# A nanobody against an Omnitrophica DUF503 protein

The nanobody covers a surface formed by two helices, a loop and neighboring strands of a DUF503 domain-containing protein from an Omnitrophica bacterium. All structures and binding effects here are computed, not measured.

Target sequence: MFIGYLKVDIYIPYCHSLKEKRQIIARIKERLRNKFNVSVAEKPSDKWQRSELSFVCVNYTKSCLDEIMLKIEEYIRFHNDLHILDTQKEIL

Starting nanobody: QVQLVETGGGLVQAGGSLRLSCAASGSVSSINKVGWFRQAPGKEREFVATITRSGGSTYYADSVKGRFTISRDNGKNMVYLQMHSLKPEDTAIYYCAALYEDDADPGYFEIYWGQGTQVTVSS

The predicted pose of the binder on its target:
């Protein structure tokens, strides 16, 4: 059994408030949780133009974890108003 | 169901230009974002550029900013990637991709992929 961990550091250039960031990020989290069997959390922060999301999933094959983490990254990159600054991937 | 077909790949010398085209067919009315991704041999598929359905918002990977331009023709369901100042590092299979998000089922989305078109940049 393997555990996949993905951390994504996001810049939101057109976000103007913490309320607006919460709405944007909540939508992303909801869709990803419904599409994939993952747990997701956002790091608490007062910076409304930045968001750090962490994803965790389990699988009996490493290739399935790699595929899920890649699909999560690709989904986020489709959002023109979200810029990925950094990613961290680990399989434990 | 959406089908995407890429054309326009080929062999070009470094510094040259190519224009890739992506034709979308099928249930295209629900597609709200289209993009280009690429995969070099032995590497993961990586983001290149995206454009919204309206064409009003674009975003580019840092490695291609200033050299590539994504655009679309709303009447023809076509998306283009104009590539200039090509480098050997741009050699990859280029995939057109489309994001479908269901407003009636907010947990549902799909990413549709084309078969890819090869771009080879010789030094």
């Amino acid at each position: 059994m393997f555990i996949g961990y993905l951390k994504v550091d996001i810049y939101i250039p057109y976000c103007h408030s913490l309320k607006e960031k919460r709405q944007i990020i909540a939508r992303i989290k909801e869709r990803l949780r419904n599409k994939f069997n993952v747990s997701v959390a956002e790091k608490p922060s007062d910076k409304w133009q930045r968001s750090e999301l962490s994803f965790v999933c389990v699988n009996y094959t490493k290739s399935c974890l790699d595929e899920i983490m890649l699909k999560i990254e690709e989904y986020i990159r489709f959002h023109n108003d979200l810029h990925i600054l950094d990613t961290q991937k680990e399989i434990l | 169901q959406v089908q995407l077909v890429e054309t326009g790949g080929g062999l070009v010398q470094a510094g040259g230009s190519l224009r890739l085209s992506c034709a979308a067919s099928g249930s295209v009315s629900s597609i709200n974002k289209v993009g280009w991704f690429r995969q070099a041999p032995g590497k993961e598929r990586e983001f290149v550029a995206t454009i919204t359905r309206s064409g009003g918002s674009t975003y580019y990977a840092d490695s291609v900013k200033g050299r590539f331009t994504i655009s679309r023709d709303n009447g023809k369901n076509m998306v283009y990637l104009q590539m200039h100042s090509l480098k050997p590092e741009d050699t990859a299979i280029y995939y057109c991709a489309a994001l479908y998000e269901d407003d009636a089922d907010p947990g549902y989305f799909e990413i549709y992929w084309g078969q890819g078109t090869q771009v080879t940049v010789s030094s």

Numbering is sequential along each chain, with no antibody scheme. Each candidate is built on the baseline, the best design so far, and compared with it.

## 1. G35D, I51A, T52I, S57D

The predicted effect of G35D, I51A, T52I and S57D is strongly unfavorable. Binder G35 (CDR1) originally grazes target F78, and the three CDR2 residues graze target N80. The candidate has no reliable pose, so contacts cannot explain the loss.

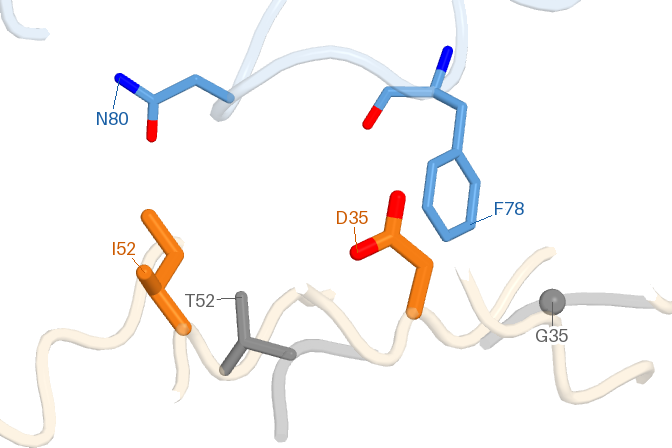
Binder T52I and G35D near target F78 and N80, with old side chains gray, new ones orange and target residues blue. These views use one predicted model apiece and draw its polar contacts as dashes; the discussion ignores those that don't recur across predictions.

## 2. P106R, F109L

P106R with F109L is a large predicted loss for binding. In the baseline's CDR3, P106 makes a backbone hydrogen bond to target R31, and F109 rests against target R31, L32, K35 and Y75. Leucine may fill that space poorly, but the pose is uncertain and neither substitution is isolated.

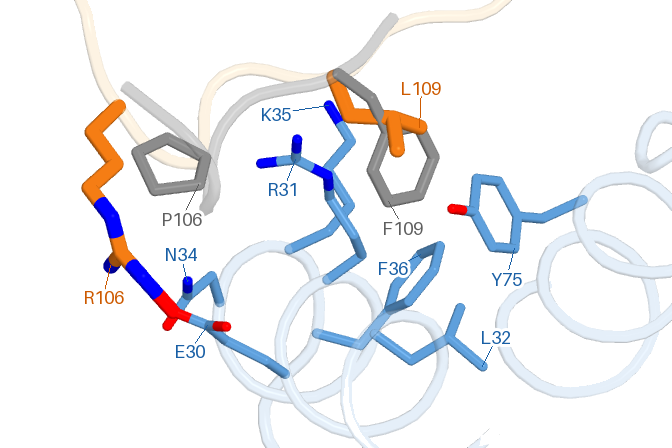
Binder F109L and P106R with target R31, L32, K35 and Y75.

## 3. G35P, S57L, L99I, F109Y

With G35P, S57L, L99I and F109Y, the modelled interface is likely far worse than the baseline's. Binder L99 (CDR3) and F109 both originally meet target Y75, while G35 and S57 make only slight contact. No dependable pose emerges to show what goes wrong.

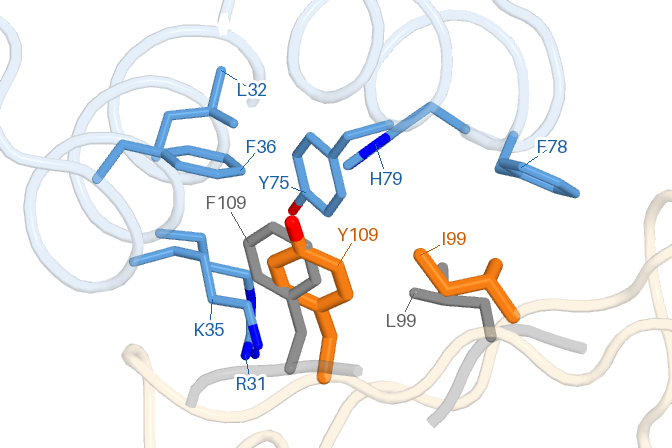
Binder F109Y and L99I with target R31, K35, Y75 and F78.

## 4. L99I

L99I alone takes predicted binding down from the baseline. Isoleucine still lies against target Y75 and F78, but binder F109 loses contact with target R31. Branching closer to the backbone may disturb CDR3.

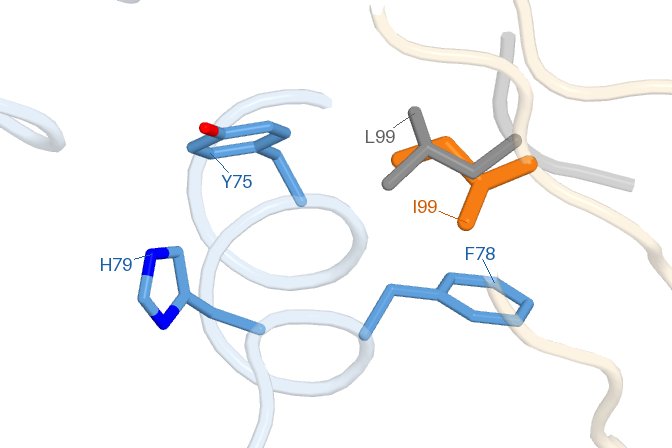
Binder L99I beside target Y75, F78 and H79.

## 5. G55S

On this prediction, G55S makes binding stronger, and it enters the baseline. Neither residue at this CDR2 position steadily contacts the target. Binder T52 and S57 replace T50 in hydrogen bonding to target N80, and framework F37 gains contact with target R77. The benefit appears indirect, perhaps through the shape of CDR2.

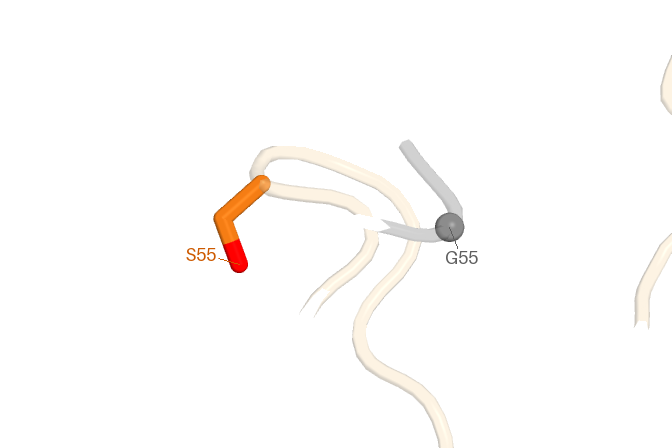
Binder G55S, with the old binder laid onto the new pose and no target residue close enough to draw.

## 6. A104D, P106D

The computed effect of A104D with P106D is favorable, and both carry forward. In CDR3, position 104 has no steady contact before or after. Position 106 gives up contacts with target E30 and R31 and only brushes target N34. The added negative charge may suit this arginine-bearing helix, but the contacts do not explain the gain.

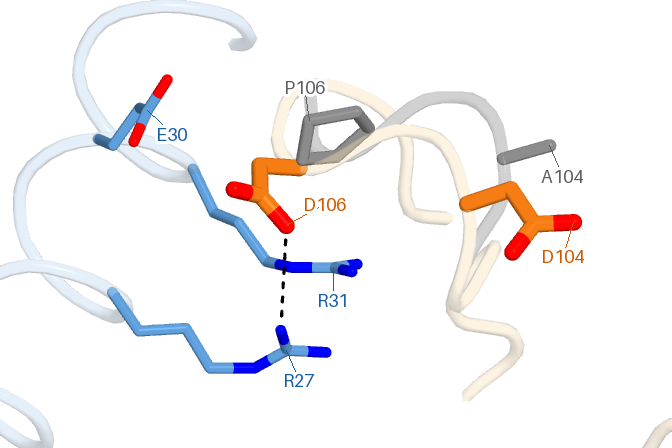
Binder P106D and A104D near target R27, E30 and R31.

## 7. T52Q, Y59T, D103E, G107S

The set T52Q, Y59T, D103E and G107S is a predicted loss for binding. Binder E103 gains a salt bridge to target R27, and S107 settles against target N34. In CDR2, T59 hydrogen bonds to target N80 but lacks tyrosine's contact with target H83, while positions 52 and 57 lose their bonds to N80. The CDR2 losses may outweigh the gains.

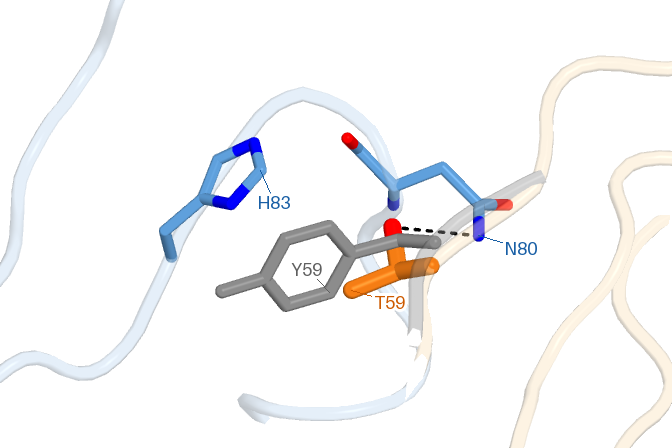
Binder Y59T beside target N80 and H83.

## 8. T52E, S54R, L99P, D103P

With T52E, S54R, L99P and D103P, the modelled interface is likely better, and all four join the baseline. The pose shifts. Binder E52 trades threonine's bond to target N80 for one to the backbone of target D81, despite their like charges. Binder R54 skims N80, P99 keeps target F78 but leaves Y75, and P103 has no steady contact.

In CDR1, binder N32 gains a hydrogen bond to target N80, and K33 bonds to the backbone of target R77 and H79. This polar network plausibly helps, though the credit belongs to the set.

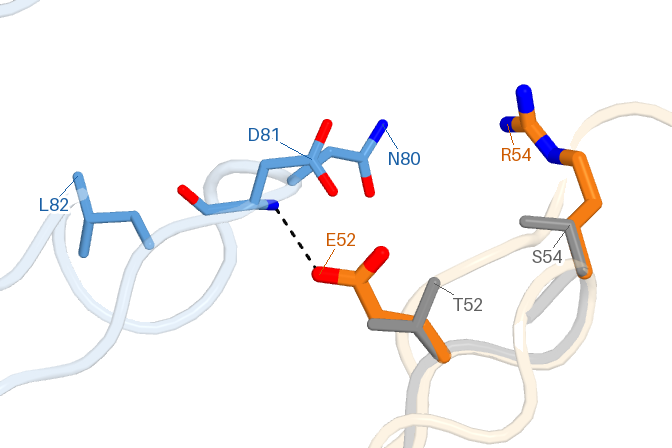
Binder T52E and S54R near target N80, D81 and L82, with the old binder laid onto the new pose.

## 9. V34M, E52T, P99L, D106R

V34M, E52T, P99L and D106R move predicted binding down. Binder M34, like valine, hardly reaches target F78, while L99 regains target Y75 and R106 forms a salt bridge with target E30. However, the pose shifts, and the new hydrogen bonds from binder positions 32, 33 and 52 disappear. That network may be worth more than the contacts gained.

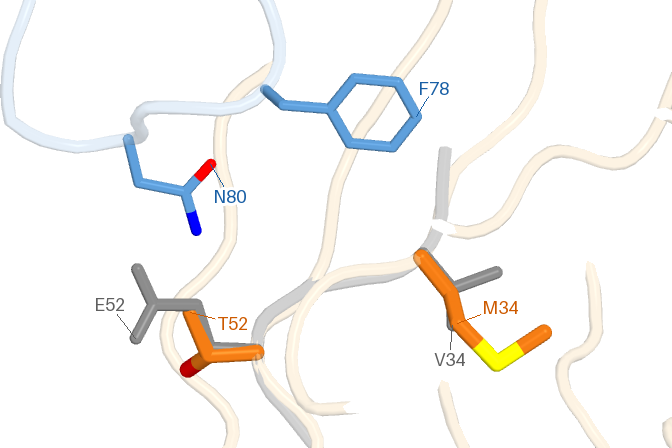
Binder E52T and V34M near target F78 and N80, with the old binder laid onto the new pose.

## 10. A97K

On this prediction, A97K makes binding much weaker. Like alanine, lysine at this CDR3 position touches target F78. It adds a salt bridge to target E74, but framework W113 loses its contact with E74. A long, charged side chain probably crowds a space that suits alanine.

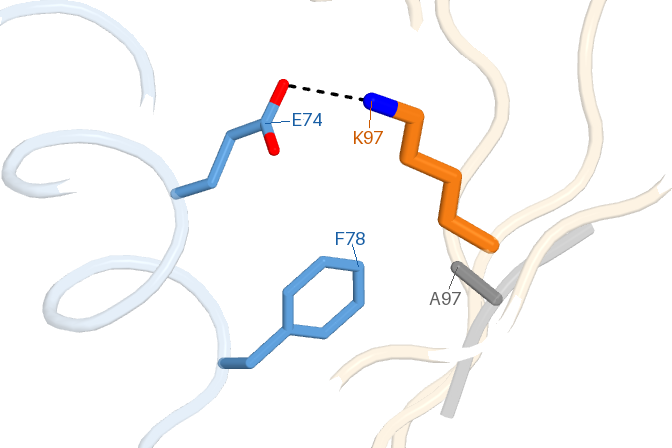
Binder A97K with target E74 and F78.

## 11. P99R

The predicted effect of P99R is unfavorable. Arginine keeps contact with target F78, hydrogen bonds to its backbone and reaches target N80. These additions do not explain the loss, which may reflect giving up proline's rigidity or placing a charge in a nonpolar spot.

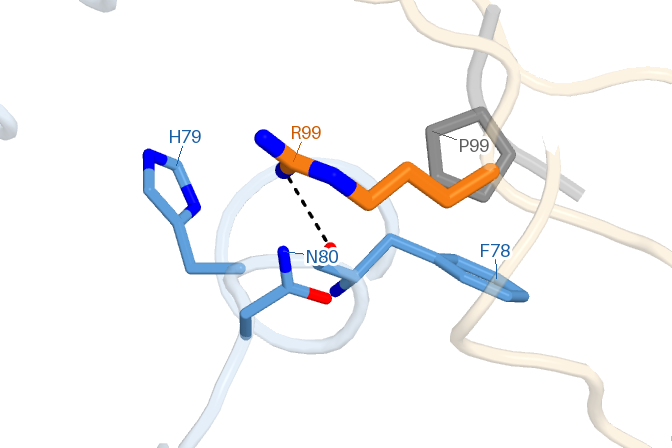
Binder P99R with target F78, H79 and N80.

## 12. E52T

E52T alone is a predicted loss for binding. Glutamate hydrogen bonds to the backbone of target D81, whereas the shorter threonine makes no steady contact. In this pose, that reach seems to outweigh the nearby like charge.

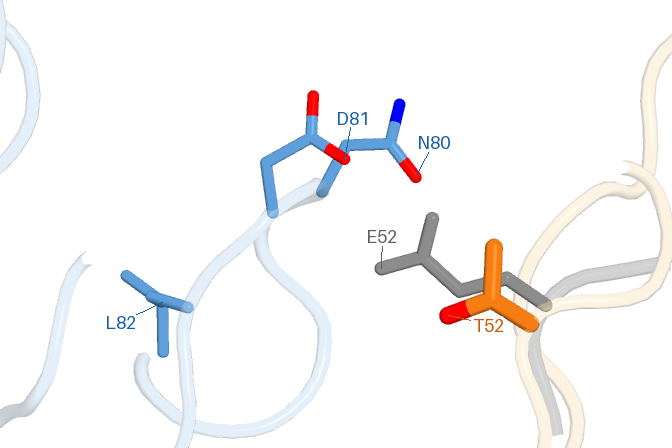
Binder E52T near target N80, D81 and L82.

## 13. T50Y, A97Y, G107D, Y108S

With T50Y, A97Y, G107D and Y108S, the modelled interface is likely far worse. In the baseline, binder T50 and A97 sit against target R77 and F78, respectively, while G107 and Y108 engage target R31, with Y108 also bonding to N34. Crowding by the new tyrosines or loss of the Y108 ring could contribute, but there is no trustworthy pose to check.

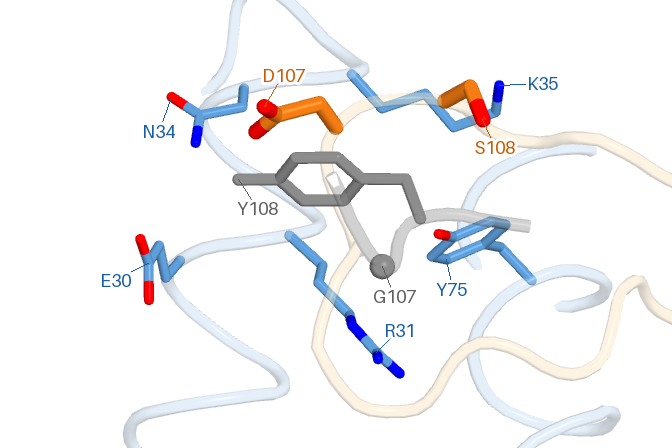
Binder Y108S and G107D near target R31, N34 and K35, with the variant laid onto the earlier design's pose.

## 14. S55G

S55G leaves predicted binding roughly flat, so serine stays. Position 55 still has no steady target contact, though binder R54 gains a salt bridge to target D81. Serine's earlier advantage apparently depends on the surrounding sequence or pose.

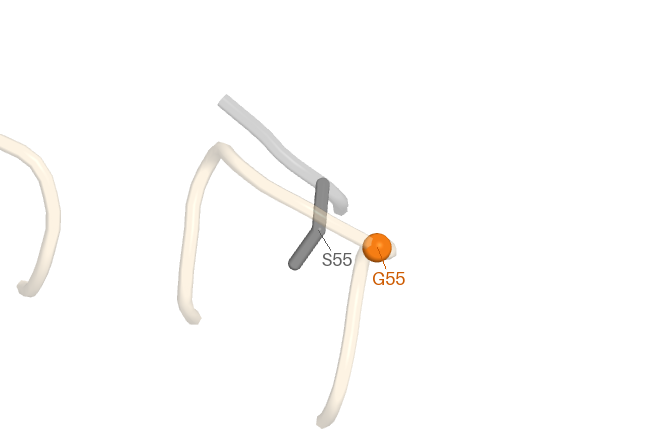
Binder S55G, with no target residue close enough to draw.

## 15. G35L

On this prediction, G35L makes binding much weaker. Leucine presses against target R77 and F78 where glycine left room, and the pose shifts. Binder E52 finds target Y14 and H83, but binder N32, K33 and E44 lose contacts with target N80, F78 and K89, respectively. The added bulk probably pushes the nanobody out of place.

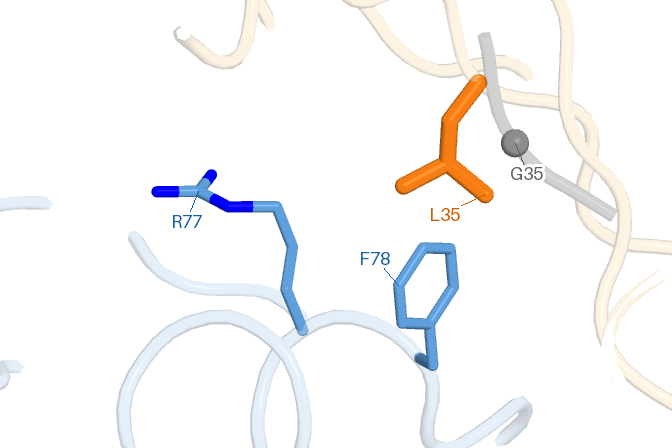
Binder G35L with target R77 and F78.

## 16. Y59R, Y108L, F109I, E110S

The computed effect of Y59R, Y108L, F109I and E110S is strongly unfavorable. Binder R59 keeps target H83 but loses I84 and L85, and L108 cannot make tyrosine's hydrogen bond to target N34. Binder I109 stays by target Y75 but leaves F78, and S110 drops the salt bridge to target K35. Any of these losses could contribute.

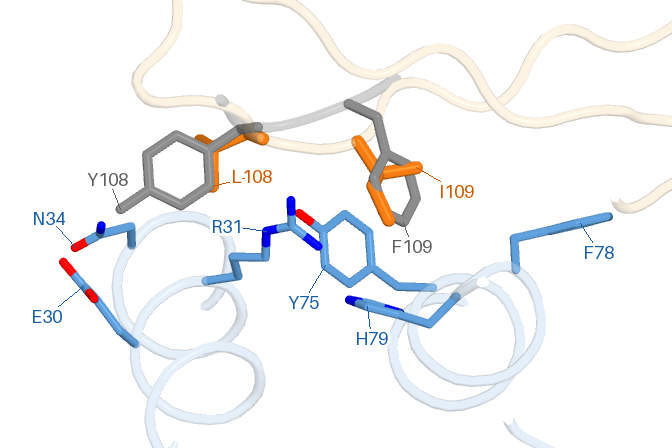
Binder F109I and Y108L with target R31, N34, Y75, F78 and H79.

## The resulting design

The best design is candidate 8, carrying T52E, S54R, G55S, L99P, D103P, A104D and P106D. It is predicted to bind far better than the start, with a confidently modelled interface.

Final nanobody: QVQLVETGGGLVQAGGSLRLSCAASGSVSSINKVGWFRQAPGKEREFVATIERRSGSTYYADSVKGRFTISRDNGKNMVYLQMHSLKPEDTAIYYCAAPYEDPDDDGYFEIYWGQGTQVTVSS

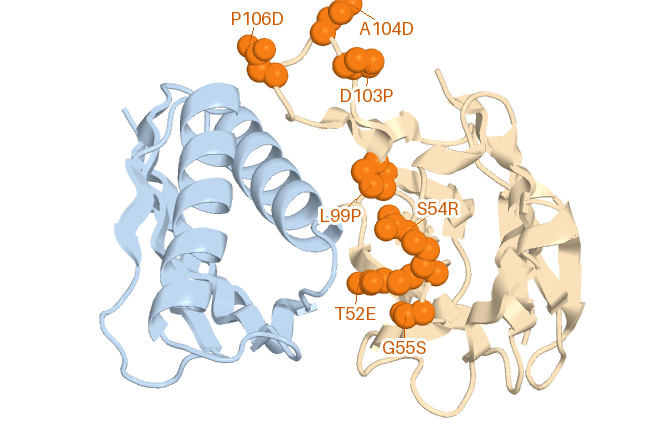
The final complex, with the target pale blue, the binder pale orange and side chains that differ from the start as orange spheres.

## What this target wants

The predictions favor a close, largely nonpolar fit around target F78, supplied by binder F37, A97, P99, F109 and I111. They favor keeping positions 35 and 97 small, and proline over arginine at 99.

Around the loop from target H79 to L82, they favor side chains that can hydrogen bond: binder N32, K33 and E52. The best design also keeps aromatic Y59 against the target strand at H83 to L85, and Y108 against target R31 and N34. Binder E44, R45 and E110 form salt bridges with target K89, E74 and K35, respectively, though none is tested alone.

The predictions argue against adding bulk beside target F78, shortening binder E52 to threonine, or replacing several contacting aromatics at once. A new salt bridge is no assurance of better predicted binding when existing contacts are displaced.